# Reshaping a nanobody against a DUF1488 protein

The target was a DUF1488 domain-containing protein from Cohaesibacter: MGLVFPNQTCNVDEDTGIIRFSGYDGLMEIRFSMTFETLDHLMKAHDEERQPHRQAFENLRSRIQNAAMRAYSRTRKSFYRLGLDSNF

The starting binder was a 124-residue nanobody: QVQLVETGGGLVQPGGSLRLSCTASGFDEGNGIMNWVRQAPGKGLEWLSLILVFNGFTSYADSVKGRFTISRDNAKNTLYLQMNSLQPDDTAVYFCARIEFNYFTGVTRGAYHWGQGTQVTVSS

Folding the sequences together gives this model.
Amino acid sequence: MGLVFPNQTCNVDEDTGIIRFSGYDGLMEIRFSMTFETLDHLMKAHDEERQPHRQAFENLRSRIQNAAMRAYSRTRKSFYRLGLDSNF
Amino acid sequence: QVQLVETGGGLVQPGGSLRLSCTASGFDEGNGIMNWVRQAPGKGLEWLSLILVFNGFTSYADSVKGRFTISRDNAKNTLYLQMNSLQPDDTAVYFCARIEFNYFTGVTRGAYHWGQGTQVTVSS
Repeated sequence: MGLVFPNQTCNVDEDTGIIRFSGYDGLMEIRFSMTFETLDHLMKAHDEERQPHRQAFENLRSRIQNAAMRAYSRTRKSFYRLGLDSNF
Repeated sequence: QVQLVETGGGLVQPGGSLRLSCTASGFDEGNGIMNWVRQAPGKGLEWLSLILVFNGFTSYADSVKGRFTISRDNAKNTLYLQMNSLQPDDTAVYFCARIEFNYFTGVTRGAYHWGQGTQVTVSS
């Protein structure tokens, strides 16, 4: 029915500038990504101090995971990119 | 070389309880998502519950929440499903399933490994 997020962290790919994380719908892994640009925008929008991307993700985790859940509920896919047009 | 073996199934009357076990071997310690799944006669697979090996995080399907409890004995590498208030429509083959999961990256690796299943029959 809904996604669960068993951990609190993400994979930070410095070479591509992409943050990756996963939620689970039963046995299904649902994969999410966002760019550094999107995360940087989210930090500024919520008055977070400049910080490493992993820490920023963890500090904003509830907002990011809620956006991921909304995207999944709207259109069922196995992969999503959360961009600036996402409602964080 | 990995193996999952379910035990503990059987015949039980409505309202009764059973405890299923799933013994895992050949898996790396501390990494994995373990699941219980069932298949009723003539039906598809129904996911029931998961537990994360690393920290014991659990989640349940609404259909069994409050009646079933997943747990794990890390020292014995054994997954359990305590099933209470069993009813005839809980009759199914129950499987455990495990996939490698890196807690720190949050992603799985490889495919699910399945046990052979254990039959649970709830009948008068």

Residues are numbered sequentially along each chain, not by an antibody scheme. Nothing was measured in a lab: every structure and outcome here was computed.

The site combined target loops, carrying V4, P6, N7, G26 and L27, with strands carrying N11, R20, Y24, E29 and R31. At the start, the binder's N35, V37, W47, Y112 and W114 surrounded target L27. Its CDR2 loop lay against target V4 and P6, while CDR3 reached target N7, Y24 and E29.

## L52M and V107L

In CDR2, L52 rested on target P6, while V107 in CDR3 only grazed target S22, Y24 and E29. Checked in silico, the pair of replacements looked like an upgrade, and this design became the current lead.

M52 kept the proline contact, and L107 packed against target E29 and R31, so its extra reach may have helped. Binder N55 gained a hydrogen bond to the backbone of target P6, although F101 left target Y24 and Y103 left target N7.

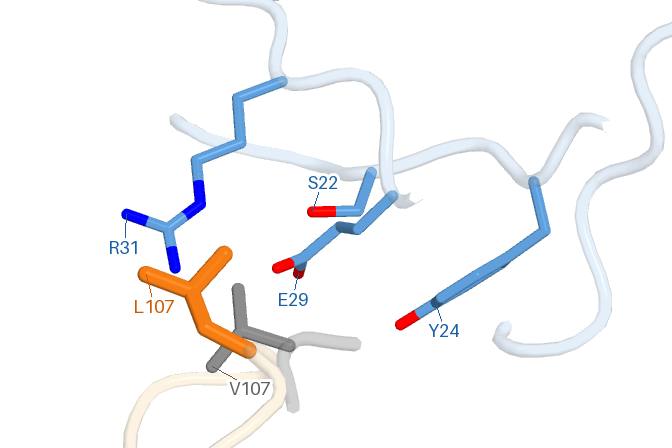
V107L, with the old side chain in gray, the new one in orange, and target S22, Y24, E29 and R31 in blue. In every panel, a dashed line is a polar contact in that particular model; the description keeps to bonds found in a majority of the models.

## L50T, F57L and Y112W

L50 brushed target G26, F57 covered target V4 and P6, and Y112 packed against target L27 while hydrogen-bonding to its backbone. In this variant, predicted binding was weaker than in the current lead.

The binder shifted. W112 preserved the tyrosine's contacts and added target Y24, and T50 stayed marginal, but L57 had no lasting contact. Losing the broad aromatic face at 57 is a plausible cause.

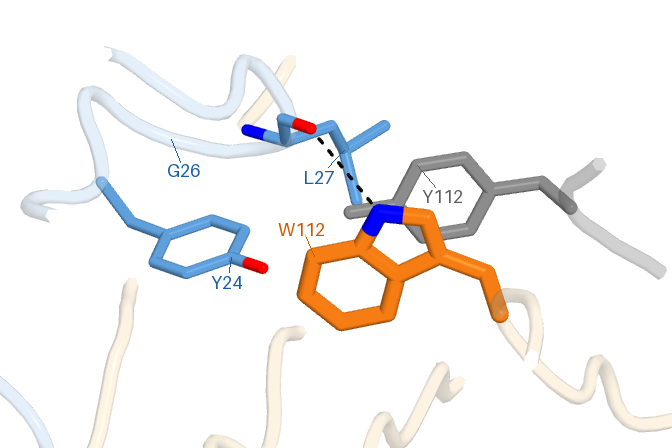
Y112W beside target Y24, G26 and L27.

## L50Q and F104L

Both original residues made only glancing contact, L50 with target G26 and F104 with target N11. Modelled binding after these replacements was far worse than the current lead's.

No reliable pose emerged, so contacts cannot explain the drop. One possibility is that polar glutamine suited the hydrophobic surroundings of position 50 poorly.

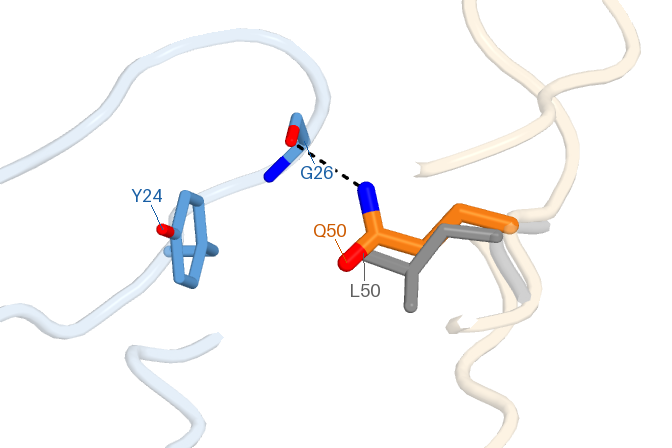
L50Q with target Y24 and G26.

## I33Y, T105S and G106Q

I33 in CDR1 leaned on target Y24. In CDR3, T105 skimmed target N11, and G106 skimmed target N7, S22, Y24 and E29. With these replacements, predicted binding went down.

Y33 spread across target V4, P6 and Y24 and hydrogen-bonded to the backbone of target G26. Q106 made a backbone hydrogen bond to target N11, while S105 lost touch. However, the pose moved, and binder N55, F57 and S59 all gave up contacts, suggesting that the bulkier residues gained their places at CDR2's expense.

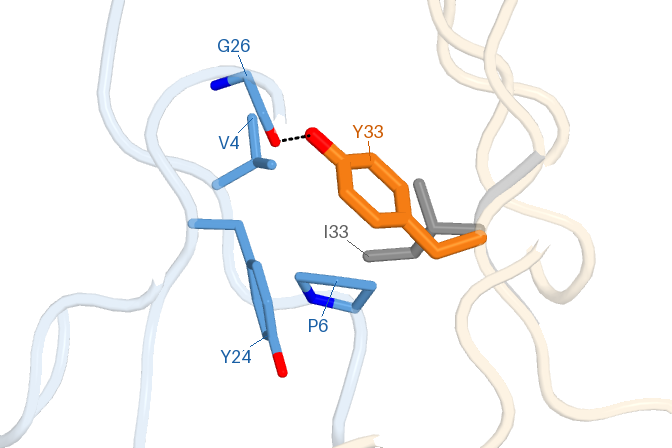
I33Y with target V4, P6, Y24 and G26, the old binder overlaid on the new pose.

## I33M, F54G and T108S

I33 sat against target Y24, and F54 in CDR2 hardly met target N7. T108 in CDR3 touched target Y24 and E29 and hydrogen-bonded to the glutamate. The combination improved predicted affinity and was carried forward as the current lead.

M33 spanned target P6 and Y24, and G54 made no stable contact. S108 kept the bonds to target E29 and added one to target R31, so a small hydroxyl seemed to suit this charged pair. Binder L50, F101 and T105 also settled onto target P6, Y24 and N11, respectively. No single replacement can take the credit.

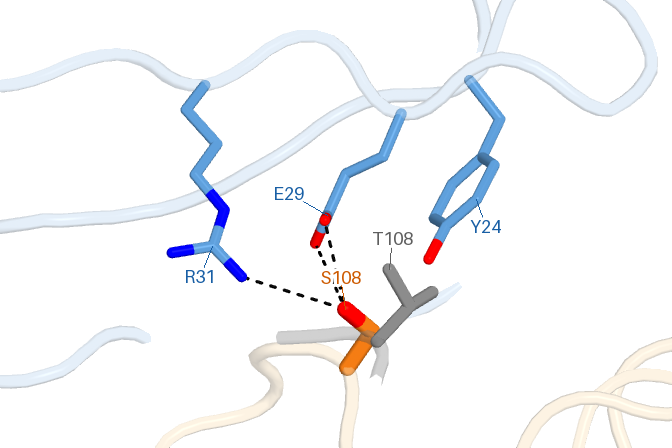
T108S near target Y24, E29 and R31.

## F104D, L107V and S108D

In the new lead, F104 lightly touched target T9, C10 and R54, L107 lay on target F21, and S108 bonded to target E29 and R31. In silico, replacing all three looked like a large downgrade.

Neither aspartate held a contact, and V107 only brushed the surface. Repulsion between D108 and target E29 probably contributed, perhaps along with valine's shorter reach.

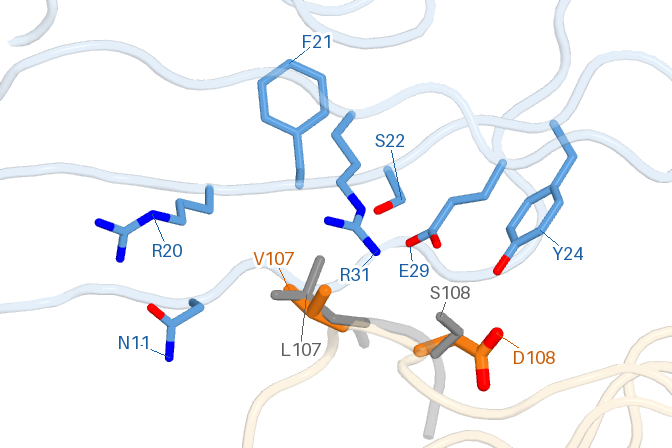
L107V and S108D among target N11, R20, F21, S22, Y24, E29 and R31.

## N35F and Y112V

N35 in CDR1 and Y112 in CDR3 both flanked target L27, with the tyrosine also bonding to its backbone. This variant's computed hold on the target was far weaker than the current lead's.

F35 still touched the leucine, but V112 fell out of contact. Valine has neither tyrosine's length nor its hydroxyl, which likely left that side of the pocket open.

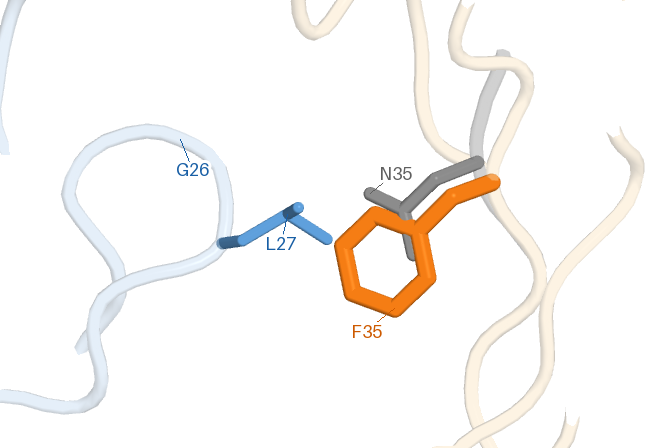
N35F next to target G26 and L27.

## L50Y and F104Y

L50 pressed on target P6, while F104 grazed target T9, C10 and R54. With tyrosine at both positions, predicted binding was much worse than the current lead's.

Y50 reached target V4 and P6, and Y104 made a backbone hydrogen bond to target R54. Meanwhile, binder F57 lost target V4 and P6, and S59 lost the same valine. The larger ring at 50 may have crowded out its own neighbors.

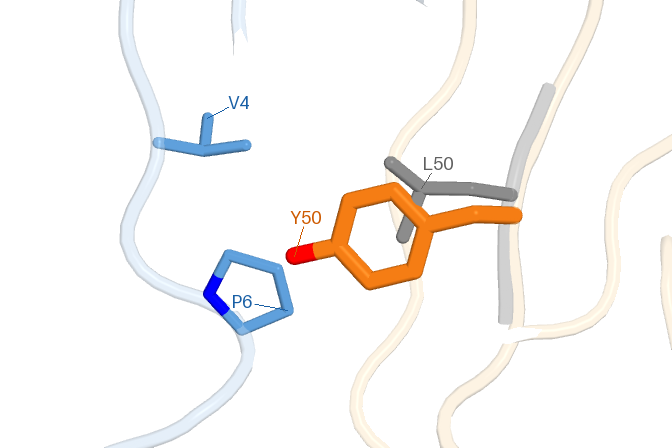
L50Y against target V4 and P6.

## F101Y and Y112V

F101 in CDR3 lay across target N7 and Y24, and Y112 held target L27. Here, computed binding dropped below the current lead's.

Y101 found no steady partner, V112 scarcely reached the leucine, and binder S108 lost its bond to target R31. Binder I99 moved onto target L27, but apparently could not make up for the lost aromatic contacts.

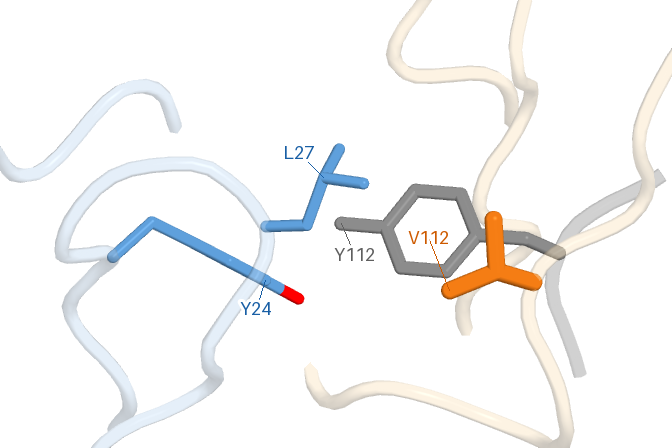
Y112V with target Y24 and L27.

## N55D, G106N and S108D

All three original residues made hydrogen bonds: N55 to the backbone of target P6, G106 through its own backbone to target N7, and S108 to target E29 and R31. Replacing them sharply weakened predicted affinity.

The pose shifted, leaving D55 barely at the proline and N106 and D108 disengaged. Unlike asparagine and serine, a charged aspartate side chain cannot donate a hydrogen bond, which may explain part of the loss.

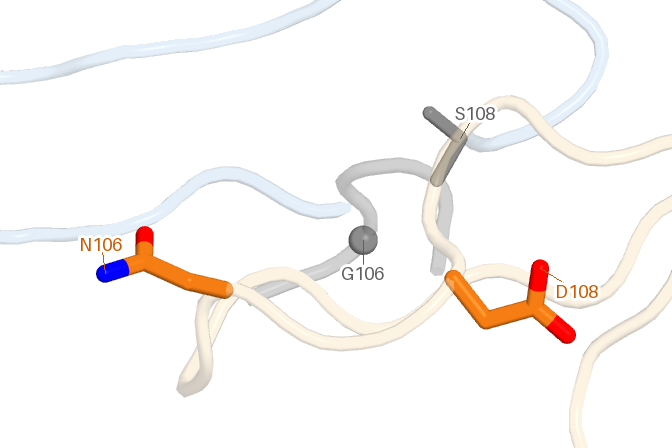
S108D and G106N, the old binder overlaid on the new pose, with no target residue near enough to draw.

## T105G, S108D and Y112V

T105 rested on target N11, S108 bridged target E29 and R31, and Y112 gripped target L27. Computationally, this design looked like a major step down.

G105 and D108 made only faint contacts, and V112 made no lasting one. Binder L107 also left target F21. The likely problem was that CDR3 loosened at several points at once.

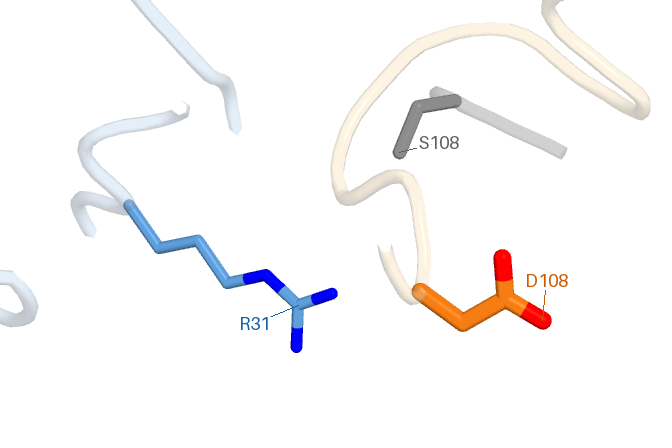
S108D and target R31, the old binder overlaid on the new pose.

## T105L and S108N

T105 packed against target N11, and S108 hydrogen-bonded to target E29 and R31. In this variant, the modelled interaction was weaker than in the current lead.

L105 merely skimmed target C10 and N11. N108 bonded to target Y24 and E29, but no longer to the arginine. Both positions may prefer a compact hydroxyl-bearing residue to a longer side chain.

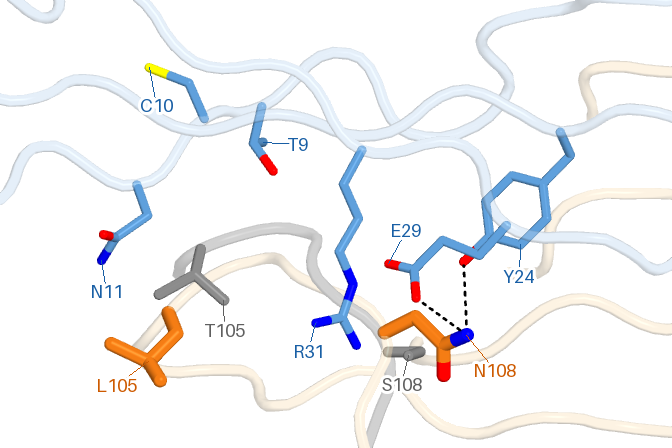
S108N and T105L with target T9, C10, N11, Y24, E29 and R31.

## F104D, T105G and S108D

F104 sat loosely by target T9, C10 and R54, T105 met target N11, and S108 engaged target E29 and R31. Expected binding after these replacements was far poorer than the current lead's.

D104 and G105 touched only lightly, and D108 had no stable partner. As the pose moved, binder L50, N55 and S59 lost their contacts at target V4 and P6. A mismatch in CDR3 thus seemed able to unsettle CDR2 as well.

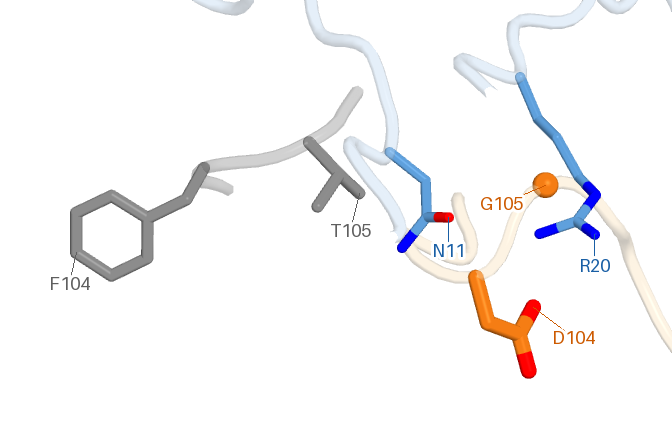
T105G and F104D near target N11 and R20, the old binder overlaid on the new pose.

## M33I and R109N

M33 covered target P6 and Y24, while R109 in CDR3 had no consistent target contact. With these replacements, predicted binding went up, and the design became the current lead.

I33 touched the same residues as methionine, and N109 just brushed target R31. Binder T105 traded packing on target N11 for a backbone hydrogen bond, while L107 left target F21 and S108 lost its backbone bond to target E29. These contacts do not clearly explain the gain. Removing a positive charge near target R31 may have helped, as may isoleucine's lower flexibility.

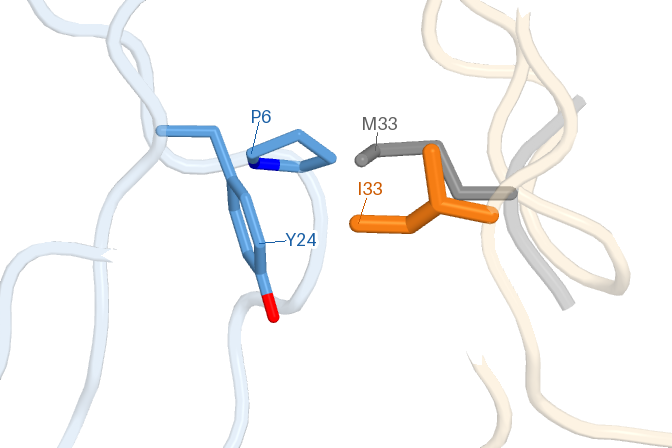
M33I beside target P6 and Y24.

## T105G, S108D and Y112V on the new lead

T105 now bonded through its backbone to target N11, S108 bonded to target E29, and Y112 still held target L27. On this background, the replacements greatly reduced predicted affinity.

D108 made a backbone hydrogen bond to target R31 but lost the glutamate. G105 made only slight contact, and both V112 and binder V37 came off target L27. As before, I99 moved onto that leucine, seemingly without making up for the tyrosine.

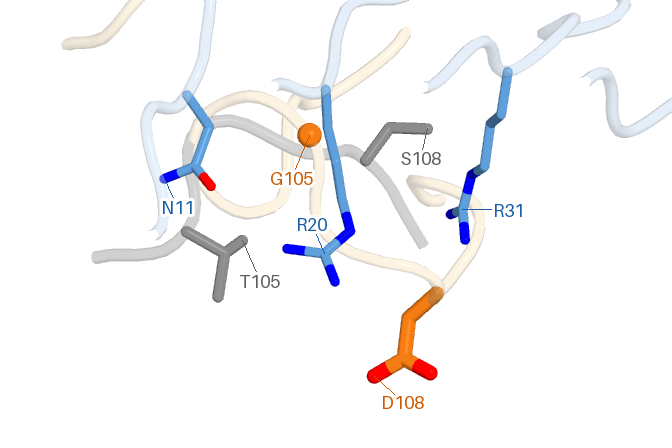
S108D and T105G with target N11, R20 and R31, the old binder overlaid on the new pose.

## F57K and S108D

F57 capped target V4 and P6, and S108 hydrogen-bonded to target E29. Checked in silico, this pair looked like a severe downgrade.

The binder could not be placed with confidence. Chemistry suggests two liabilities: a charged lysine over a hydrophobic patch, and an aspartate facing a glutamate.

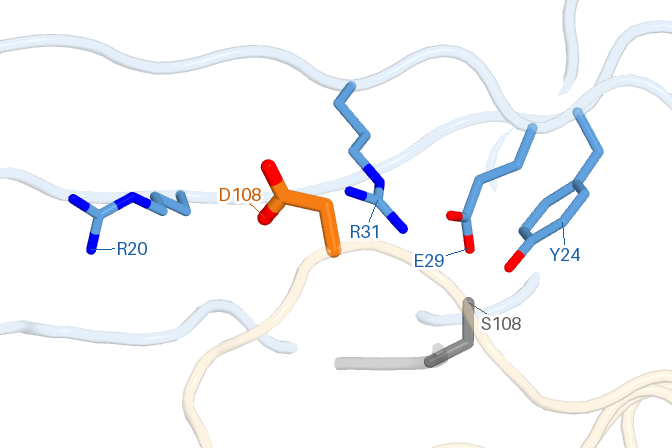
S108D with target R20, Y24, E29 and R31, the variant overlaid on the earlier design's pose.

## F57K, T105G and Y112V

F57 lay on target V4 and P6, T105 bonded to target N11, and Y112 flanked target L27. This variant's predicted binding was far weaker than the current lead's.

Its pose was too uncertain to read contacts from. Removing aromatic rings from both hydrophobic regions probably left too little to anchor the binder.

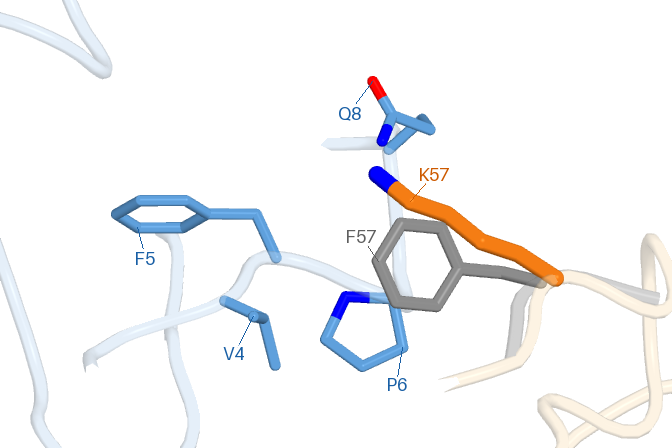
F57K with target V4, F5, P6 and Q8, the variant overlaid on the earlier design's pose.

## M52D, S59H and I99V

In CDR2, M52 touched target P6 and N7, and S59 touched target V4. I99 in CDR3 leaned on target Y24. Computed binding after these replacements was far below the current lead's.

D52 kept only the proline, H59 stayed on the valine, and V99 hardly reached the tyrosine. Binder T105 and L107 both left target N11. Placing a charge against proline and thinning the packing on target Y24 were likely costs.

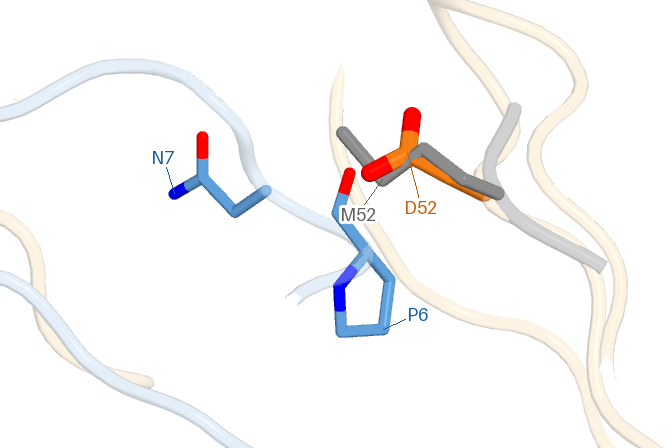
M52D next to target P6 and N7.

## L50K and Y112G

L50 packed against target P6, and Y112 held both the side chain and backbone of target L27. These replacements cut predicted affinity steeply.

There was no dependable pose to inspect. Lysine presumably brought charge into a nonpolar region, while glycine removed a wall of the leucine's pocket.

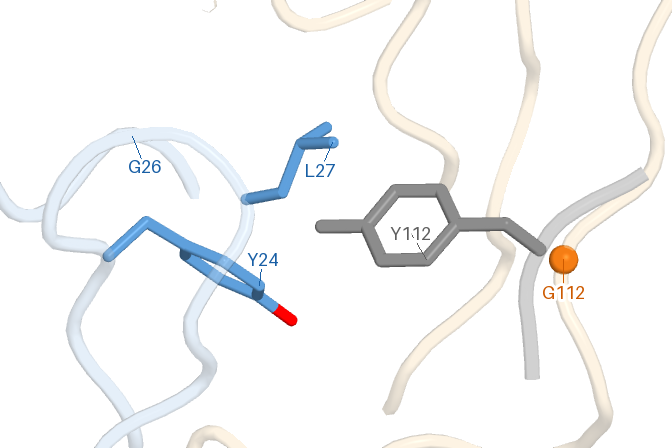
Y112G with target Y24, G26 and L27, the variant overlaid on the earlier design's pose.

## L52M, F54G, V107L, T108S and R109N together

The best design overall was the lead produced by M33I and R109N. With position 33 back to isoleucine, it differed from the start by these five replacements, and its predicted binding was far better.

Its sequence was: QVQLVETGGGLVQPGGSLRLSCTASGFDEGNGIMNWVRQAPGKGLEWLSLIMVGNGFTSYADSVKGRFTISRDNAKNTLYLQMNSLQPDDTAVYFCARIEFNYFTGLSNGAYHWGQGTQVTVSS

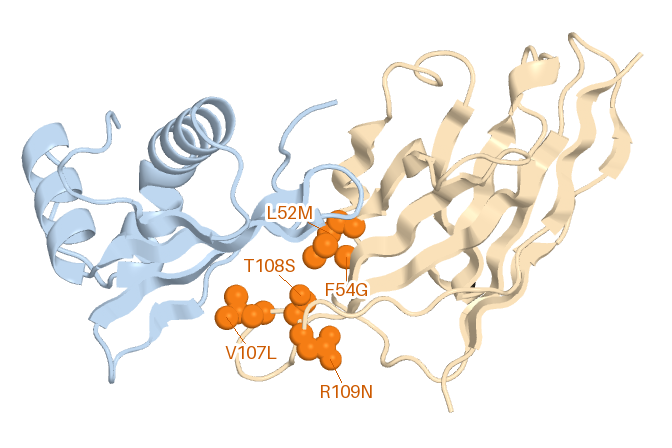
The final complex, with the target in pale blue, the binder in pale orange, and side chains that differ from the start as orange spheres.

## What this target wants from a binder

The predictions favored a mostly hydrophobic pocket around target L27, built from binder N35, Y112 and the framework residues V37, W47 and W114. Position 112 seemed to need a large aromatic able to donate a hydrogen bond. They also favored nonpolar cover over target V4, P6 and Y24, supplied by binder I33, L50, M52, F57, I99 and F101, with S59 alongside and N55 bonding to the target backbone.

On the polar side, the favored design had a small, neutral hydroxyl at binder 108 facing target E29, leucine at 107 against target N11 and R20, and neutral asparagine at 109. Binder T105 and G106 made backbone hydrogen bonds to target N11 and N7.

Replacements always came in groups, so individual blame remains an inference. Even so, the predictions argued against aspartate at binder 108, small residues at 112, charges at 50, 52 or 57, and bulky rings at 33 or 50 that might push the rest of CDR2 off the target.